The target is a bacterial transcriptional antiterminator.

Target sequence: MNTYQPLNCDLYDYLEIACMHGYRLQVELVDGPGFVARALDTHTAASKEEFLVLQTDEGRQDVRLDRLLAITPLDPGASFGRVELAGRVCSI

Starting nanobody, numbered sequentially along the chain: QLQLVESGGGLVQAGGSMRLSCAASGSSRLRALGWHRQAPGKQRELVAAIARTLTSIDDSVKGRFTISRDNTKNTVYLQMNSLKVEDTAVYYCARMDRGYGRYRYWGQGTQVTVSS

A model of the two together, with the target as the first chain:
């Protein structure tokens, strides 16, 4: 059984801001090919696992946050650029 | 169920200031919220958003509006300074609904009228 490790910092804020704007994101995964999807929401399961809820051309996908390598908003005028989520120690 | 209550609107002269409040209930944790406005004849637009620590301010109001939160009161504030007539609108606070992201919980809105 894989133990989920939650995001340990303000990196979660980028996910929530992306969802508020409804950005289209280039999504990079630690364990698979990247894809483009629109940010819909964040969700915390009863297991305390956290997910990014995404809309792709093929339907809705929920991605557990520890599978995210990076996100990059594609919308013009987006409030942030590429953000690495995996491999970063939240410190500051 | 989540409820959002806006307050603080009213009439103000151009150049003046006003603070709007958005009180959220039904949760012990305040998630990301956004302030939107709808001017007469225009579509509703996001002017500011706040997550736990990160904020986003639309370029059209940057330097004049600030957004903040008080977690002990589950309240988000929009401080509006140097108000202009074009800021006249109904201001709504909103939170993303679970699902497809195009459904939000909305308050009833609070009217802000800026006179010259």
């Amino acid at each position: 059984m894989n133990t989920y490790q939650p995001l340990n910092c303000d990196l979660y804020d980028y996910l929530e801001i992306a969802c508020m704007h409804g950005y289209r994101l280039q999504v990079e995964l630690v364990d698979g090919p990247g894809f483009v999807a629109r940010a819909l929401d964040t969700h915390t399961a009863a297991s305390k696992e956290e997910f990014l809820v995404l809309q792709t051309d093929e339907g809705r996908q929920d991605v557990r946050l520890d599978r995210l390598l990076a996100i990059t908003p594609l919308d013009p005028g987006a409030s942030f650029g590429r953000v690495e989520l995996a491999g970063r120690v939240c410190s500051i | 169920q989540l409820q959002l209550v806006e307050s603080g609107g009213g009439l103000v002269q151009a150049g003046g200031s006003m603070r709007l409040s958005c009180a959220a209930s039904g949760s012990s944790r305040l998630r990301a919220l956004g302030w939107h406005r709808q001017a007469p004849g225009k579509q509703r637009e996001l002017v500011a958003a706040i997550a736990r620590t990160l904020t986003s301010i639309d370029d059209s109001v940057k330097g004049r509006f600030t957004i903040s939160r008080d977690n002990t009161k589950n309240t988000v504030y929009l401080q509006m300074n140097s108000l202009k007539v074009e800021d006249t609108a109904v201001y709504y606070c909103a939170r993303m609904d679970r699902g497809y992201g195009r459904y939000r919980y909305w308050g009833q809105g609070t009217q802000v009228t800026v006179s010259s």

All structures and binding outcomes here are computed rather than measured.

## Design 1: A32F and S56T

In the binder, CDR1's A32 rests against target E16 and M20, and CDR2's S56 hydrogen-bonds to target H21. The binder bearing A32F and S56T is predicted to underperform the starting nanobody, which remains the incumbent, or best design so far. No reliable pose emerges. Phenylalanine may crowd the target helix, but threonine could also be responsible.

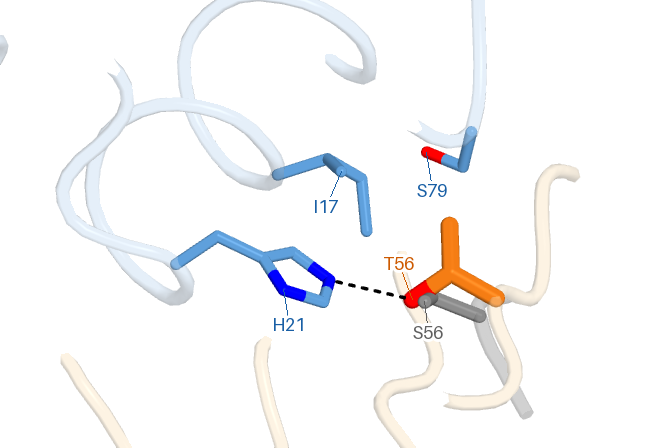
S56T near target I17, H21 and S79, with the old side chain gray, the new one orange and target residues blue. Each close-up shows one of several predicted models, with close polar atoms joined by dashes; a bond that most other predictions lack is treated as absent in the text.

## Design 2: G34A and G101D

G34 in CDR1 grazes target M20, while G101 in CDR3 has no stable contact. If both substitutions are made, the binder is expected to bind worse. The complex cannot be placed confidently. Glycine allows tight spacing and unusual backbone angles, so losing either one could matter.

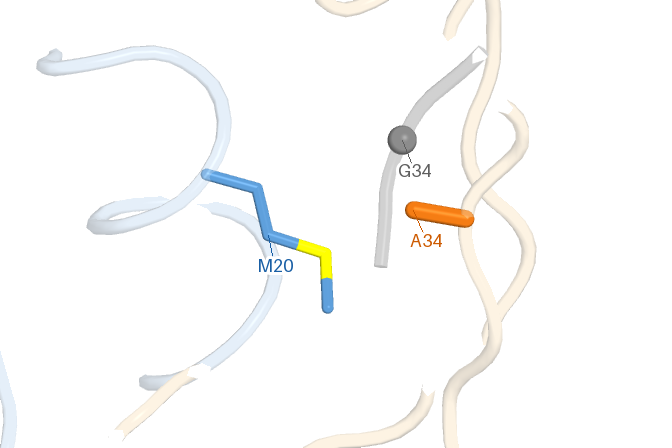
G34A beside target M20.

## Design 3: M96L and Y103P

Both sit in CDR3, where M96 leans on target C19 and M20 and Y103 makes no lasting contact. The predicted binding outlook is positive, and this becomes the incumbent. L96 keeps both contacts and adds target E16, while P103 stays off the interface. Leucine may fit the helix more snugly, or proline may stiffen the loop; their effects cannot be separated.

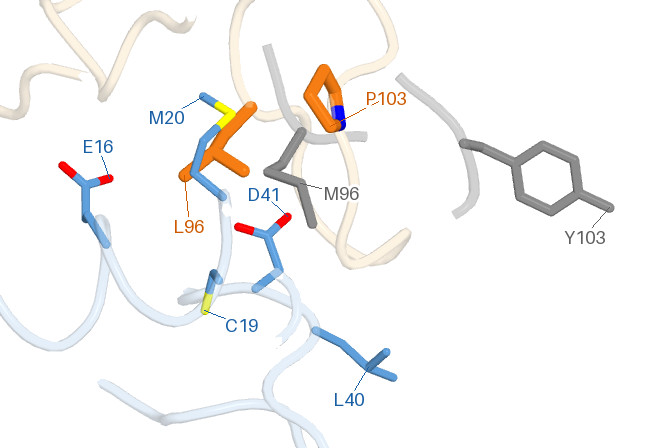
M96L and Y103P with target E16, C19, M20, L40 and D41.

## Design 4: A32R

In the incumbent, A32 touches target E16 and hydrogen-bonds to it through the backbone. The binder bearing A32R underperforms the incumbent in the prediction. R32 forms a salt bridge with target E16, but the pose shifts and binder R31 loses its own bridge to that residue. The new arginine seems to displace an existing interaction.

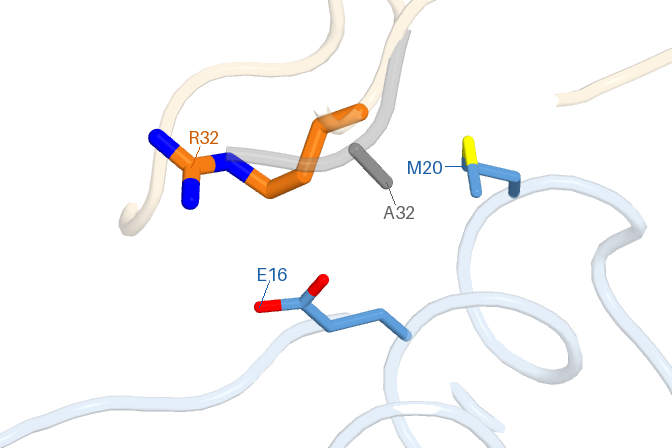
A32R with target E16 and M20.

## Design 5: R31S and G101D

CDR1's R31 forms salt bridges with target E16 and D41 and a hydrogen bond with target T42; G101 has no regular partner. With both substitutions, the binder is predicted to bind worse. S31 only brushes target E16, and D101 hardly reaches target R60. Losing arginine's polar network is the likely cost, though G101D may contribute.

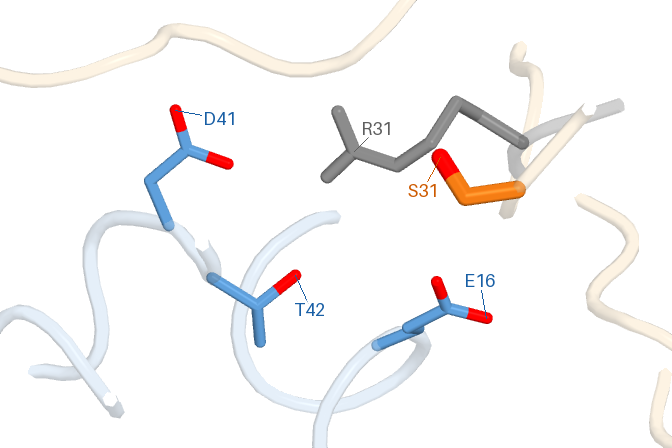
R31S with target E16, D41 and T42.

## Design 6: L96R

L96 in CDR3 lies against target E16, C19 and M20. The computed outlook for L96R is negative. Arginine pairs with target E16 and still touches M20, but the pose moves. Binder G101 gains a backbone hydrogen bond to target D41, while binder L54 loses one to target D13. The new bonds apparently do not repay the disruption.

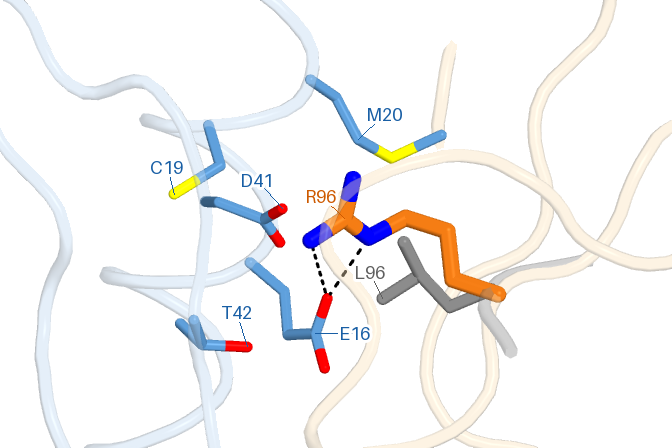
L96R with target E16, C19, M20, D41 and T42, the old binder laid onto the new pose.

## Design 7: R31Y

This replaces only the arginine that engages target E16, D41 and T42. The binder bearing R31Y is predicted to fall far below the incumbent. No dependable pose is found. Tyrosine cannot form salt bridges, which suggests that this acidic patch wants a long, positively charged partner.

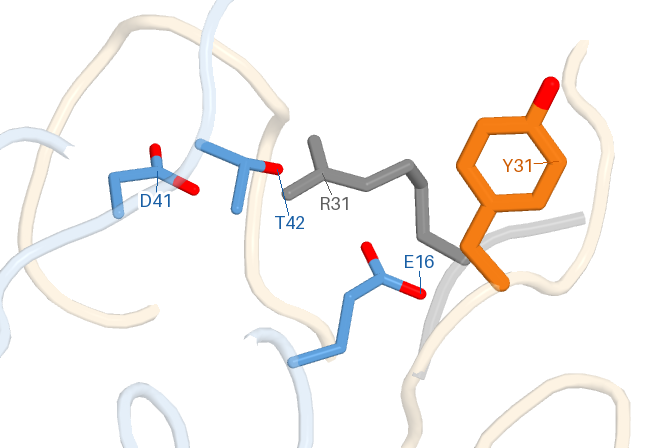
R31Y laid onto the earlier design's pose, with target E16, D41 and T42.

## Design 8: L54E

L54 in CDR2 nestles against target D13, Y14 and I17, with a backbone hydrogen bond to D13. If L54E is made, modelled binding becomes much worse. Glutamate still touches target D13 and Y14 and hydrogen-bonds to Y14, but the I17 contact and backbone bond disappear. A negative charge probably suits neither the nonpolar isoleucine nor the neighboring aspartate.

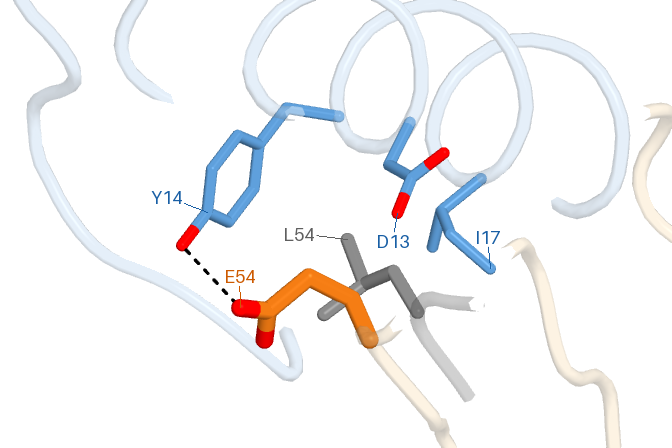
L54E with target D13, Y14 and I17.

## Design 9: D97K and G101E

In CDR3, D97 skims target D41 and G101 has no consistent contact. The predicted outlook for this pair is strongly negative. Without a trustworthy pose, contacts cannot explain the result or show which charge change matters.

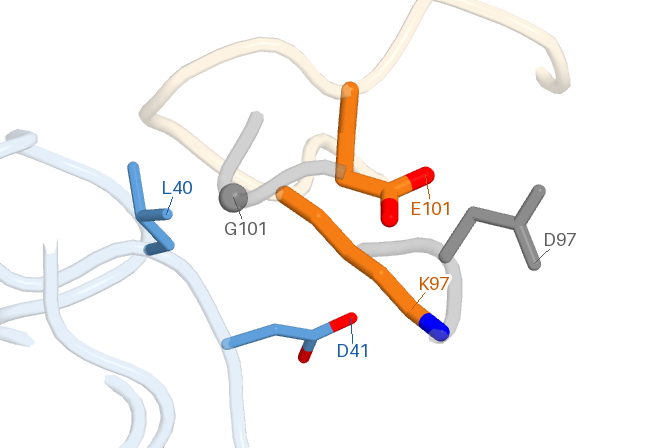
D97K and G101E laid onto the earlier design's pose, with target L40 and D41.

## Design 10: R104F

CDR3's R104 hydrogen-bonds to the backbone of target M20 in the starting complex but has no steady partner in the incumbent. The binder bearing R104F is predicted to outperform the incumbent and replaces it. F104 settles against target M20, where an aromatic ring plausibly makes a good partner for methionine's nonpolar, sulfur-containing side chain.

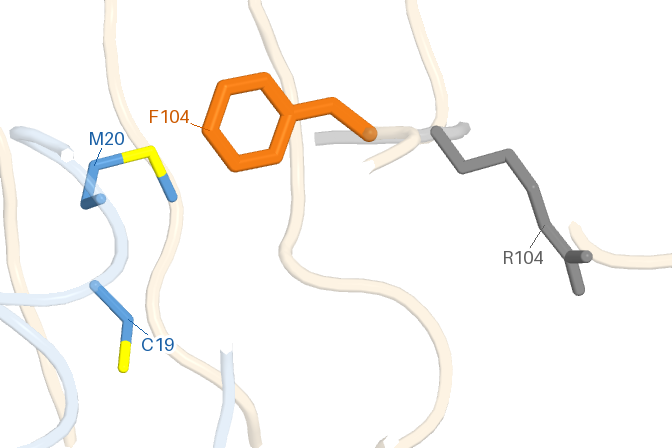
R104F with target C19 and M20.

## Design 11: L33M

L33 in CDR1 makes only glancing contact with target M20. If it becomes methionine, the binder is expected to bind better, so L33M is carried forward. M33 touches that residue just as lightly, and binder T53 loses its hydrogen bond to target D10. The contacts do not explain the gain.

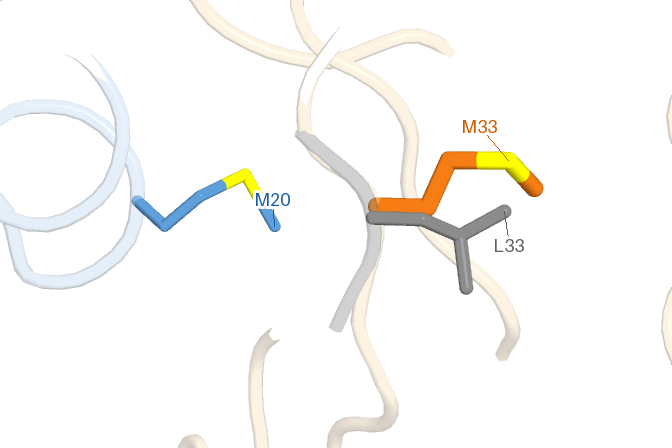
L33M beside target M20.

## Design 12: G34L and P103T

G34 sits at the edge of target M20, and P103 has no persistent contact. The computed outlook is strongly negative. No convincing pose results. Leucine may not fit where glycine sits, although removing proline could also unsettle CDR3.

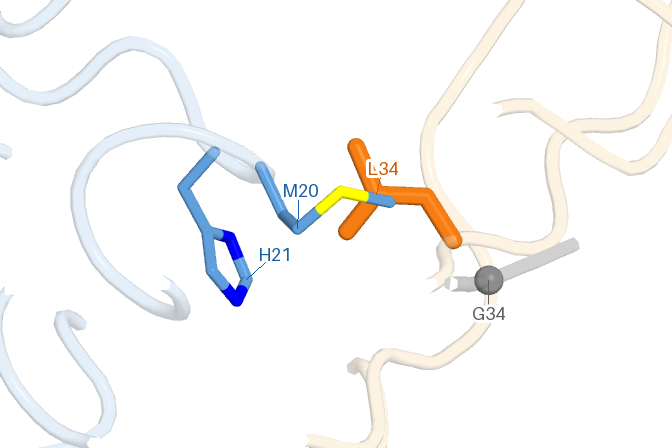
G34L laid onto the earlier design's pose, with target M20 and H21.

## Design 13: Y100W

Y100 in CDR3 rests on target V53 and R60. The binder bearing Y100W is predicted to perform about like the incumbent, which stays. W100 retains only the R60 contact, while binder R98 gains a backbone hydrogen bond to target D41. The loss and gain may roughly cancel.

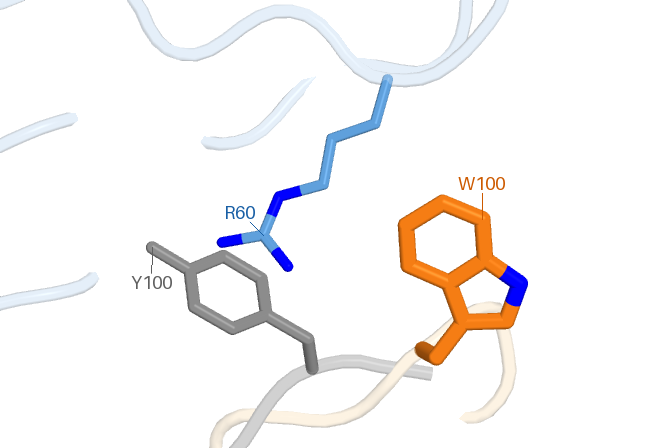
Y100W with target R60, the old binder laid onto the new pose.

## Design 14: G34F

Here the CDR1 glycine bordering target M20 changes alone. If G34F is made, the binder is predicted to bind far worse. Its pose is uncertain. Too little room for a side chain would explain this and fit the paired designs containing G34A and G34L.

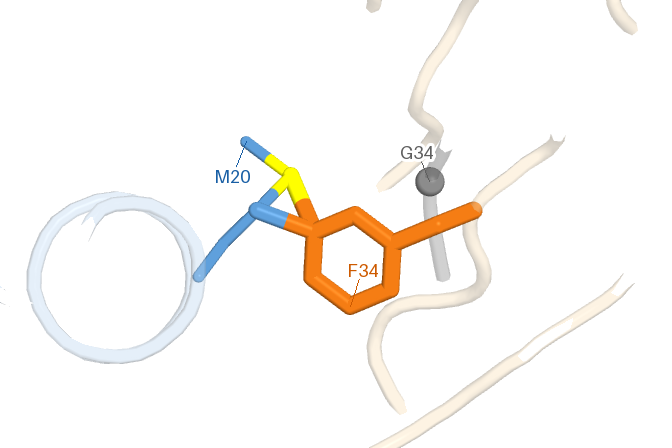
G34F beside target M20.

## Design 15: F104R

This restores the original arginine in place of the phenylalanine lying against target M20. The modelled outlook is strongly negative. R104 still touches target M20 and hydrogen-bonds to the backbones of target C19 and M20. Those bonds may not cover the cost of pulling a charged group out of water and losing the ring.

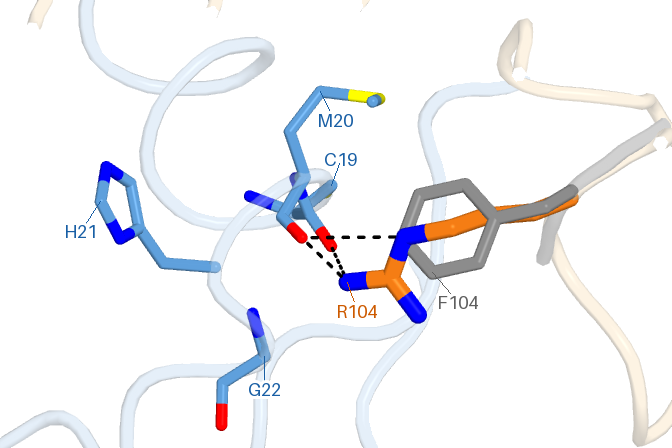
F104R with target C19, M20, H21 and G22.

## Design 16: T53K

T53 in CDR2 hydrogen-bonds to target D13 through both backbone and side chain. The binder bearing T53K roughly matches the incumbent in the prediction, so threonine stays. K53 keeps only the backbone bond, and binder R98 gains one to target D41. The hydroxyl appears dispensable, or its loss is offset.

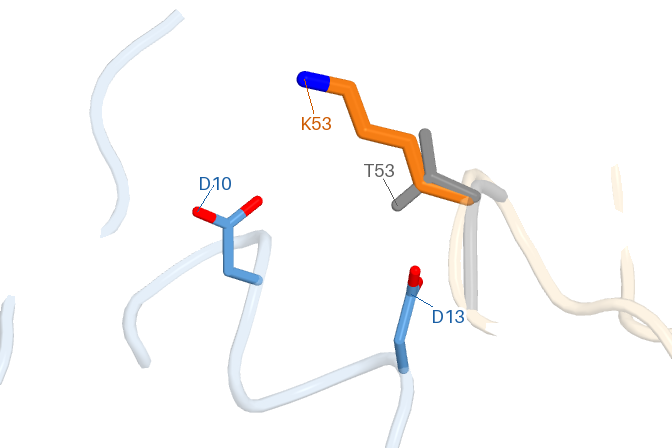
T53K with target D10 and D13.

## What this target wants

The best design is design 11, which carries L33M, M96L, Y103P and R104F. It has a confidently modelled interface and is predicted to bind far better than the starting nanobody.

Final sequence: QLQLVESGGGLVQAGGSMRLSCAASGSSRLRAMGWHRQAPGKQRELVAAIARTLTSIDDSVKGRFTISRDNTKNTVYLQMNSLKVEDTAVYYCARLDRGYGRPFYWGQGTQVTVSS

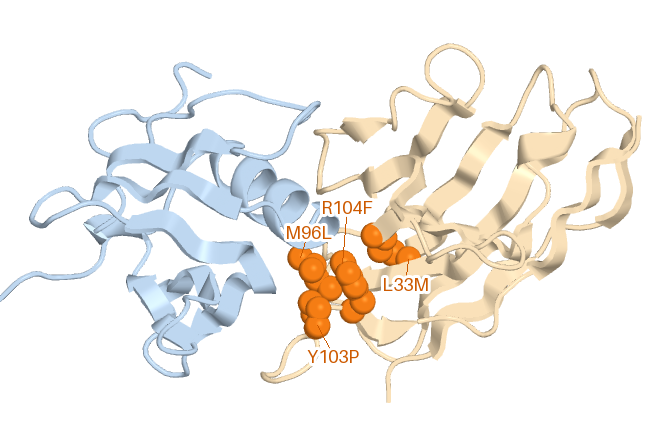
The final complex, with the target pale blue, the binder pale orange and side chains that differ from the start as orange spheres.

The predictions favor nonpolar side chains along the target helix carrying I17, C19 and M20, particularly binder L54 and F104. They also favor M33, for unclear reasons, and L96 together with P103.

Polar contacts surround that patch. Binder R31 supplies a long, positive side chain for target E16, D41 and T42. Binder R52, never varied, pairs with target D10, the backbone of binder residues 52 to 54 holds target D13, and binder S56 hydrogen-bonds to target H21. Binder position 53 tolerates lysine, and position 100 tolerates tryptophan.

The predictions argue against enlarging binder A32 or G34, replacing R31, putting glutamate at 54 or arginine at 96 or 104, and combining D97K with G101E. An added salt bridge or hydrogen bond is a poor predicted trade here when it disturbs the pose or the nonpolar packing.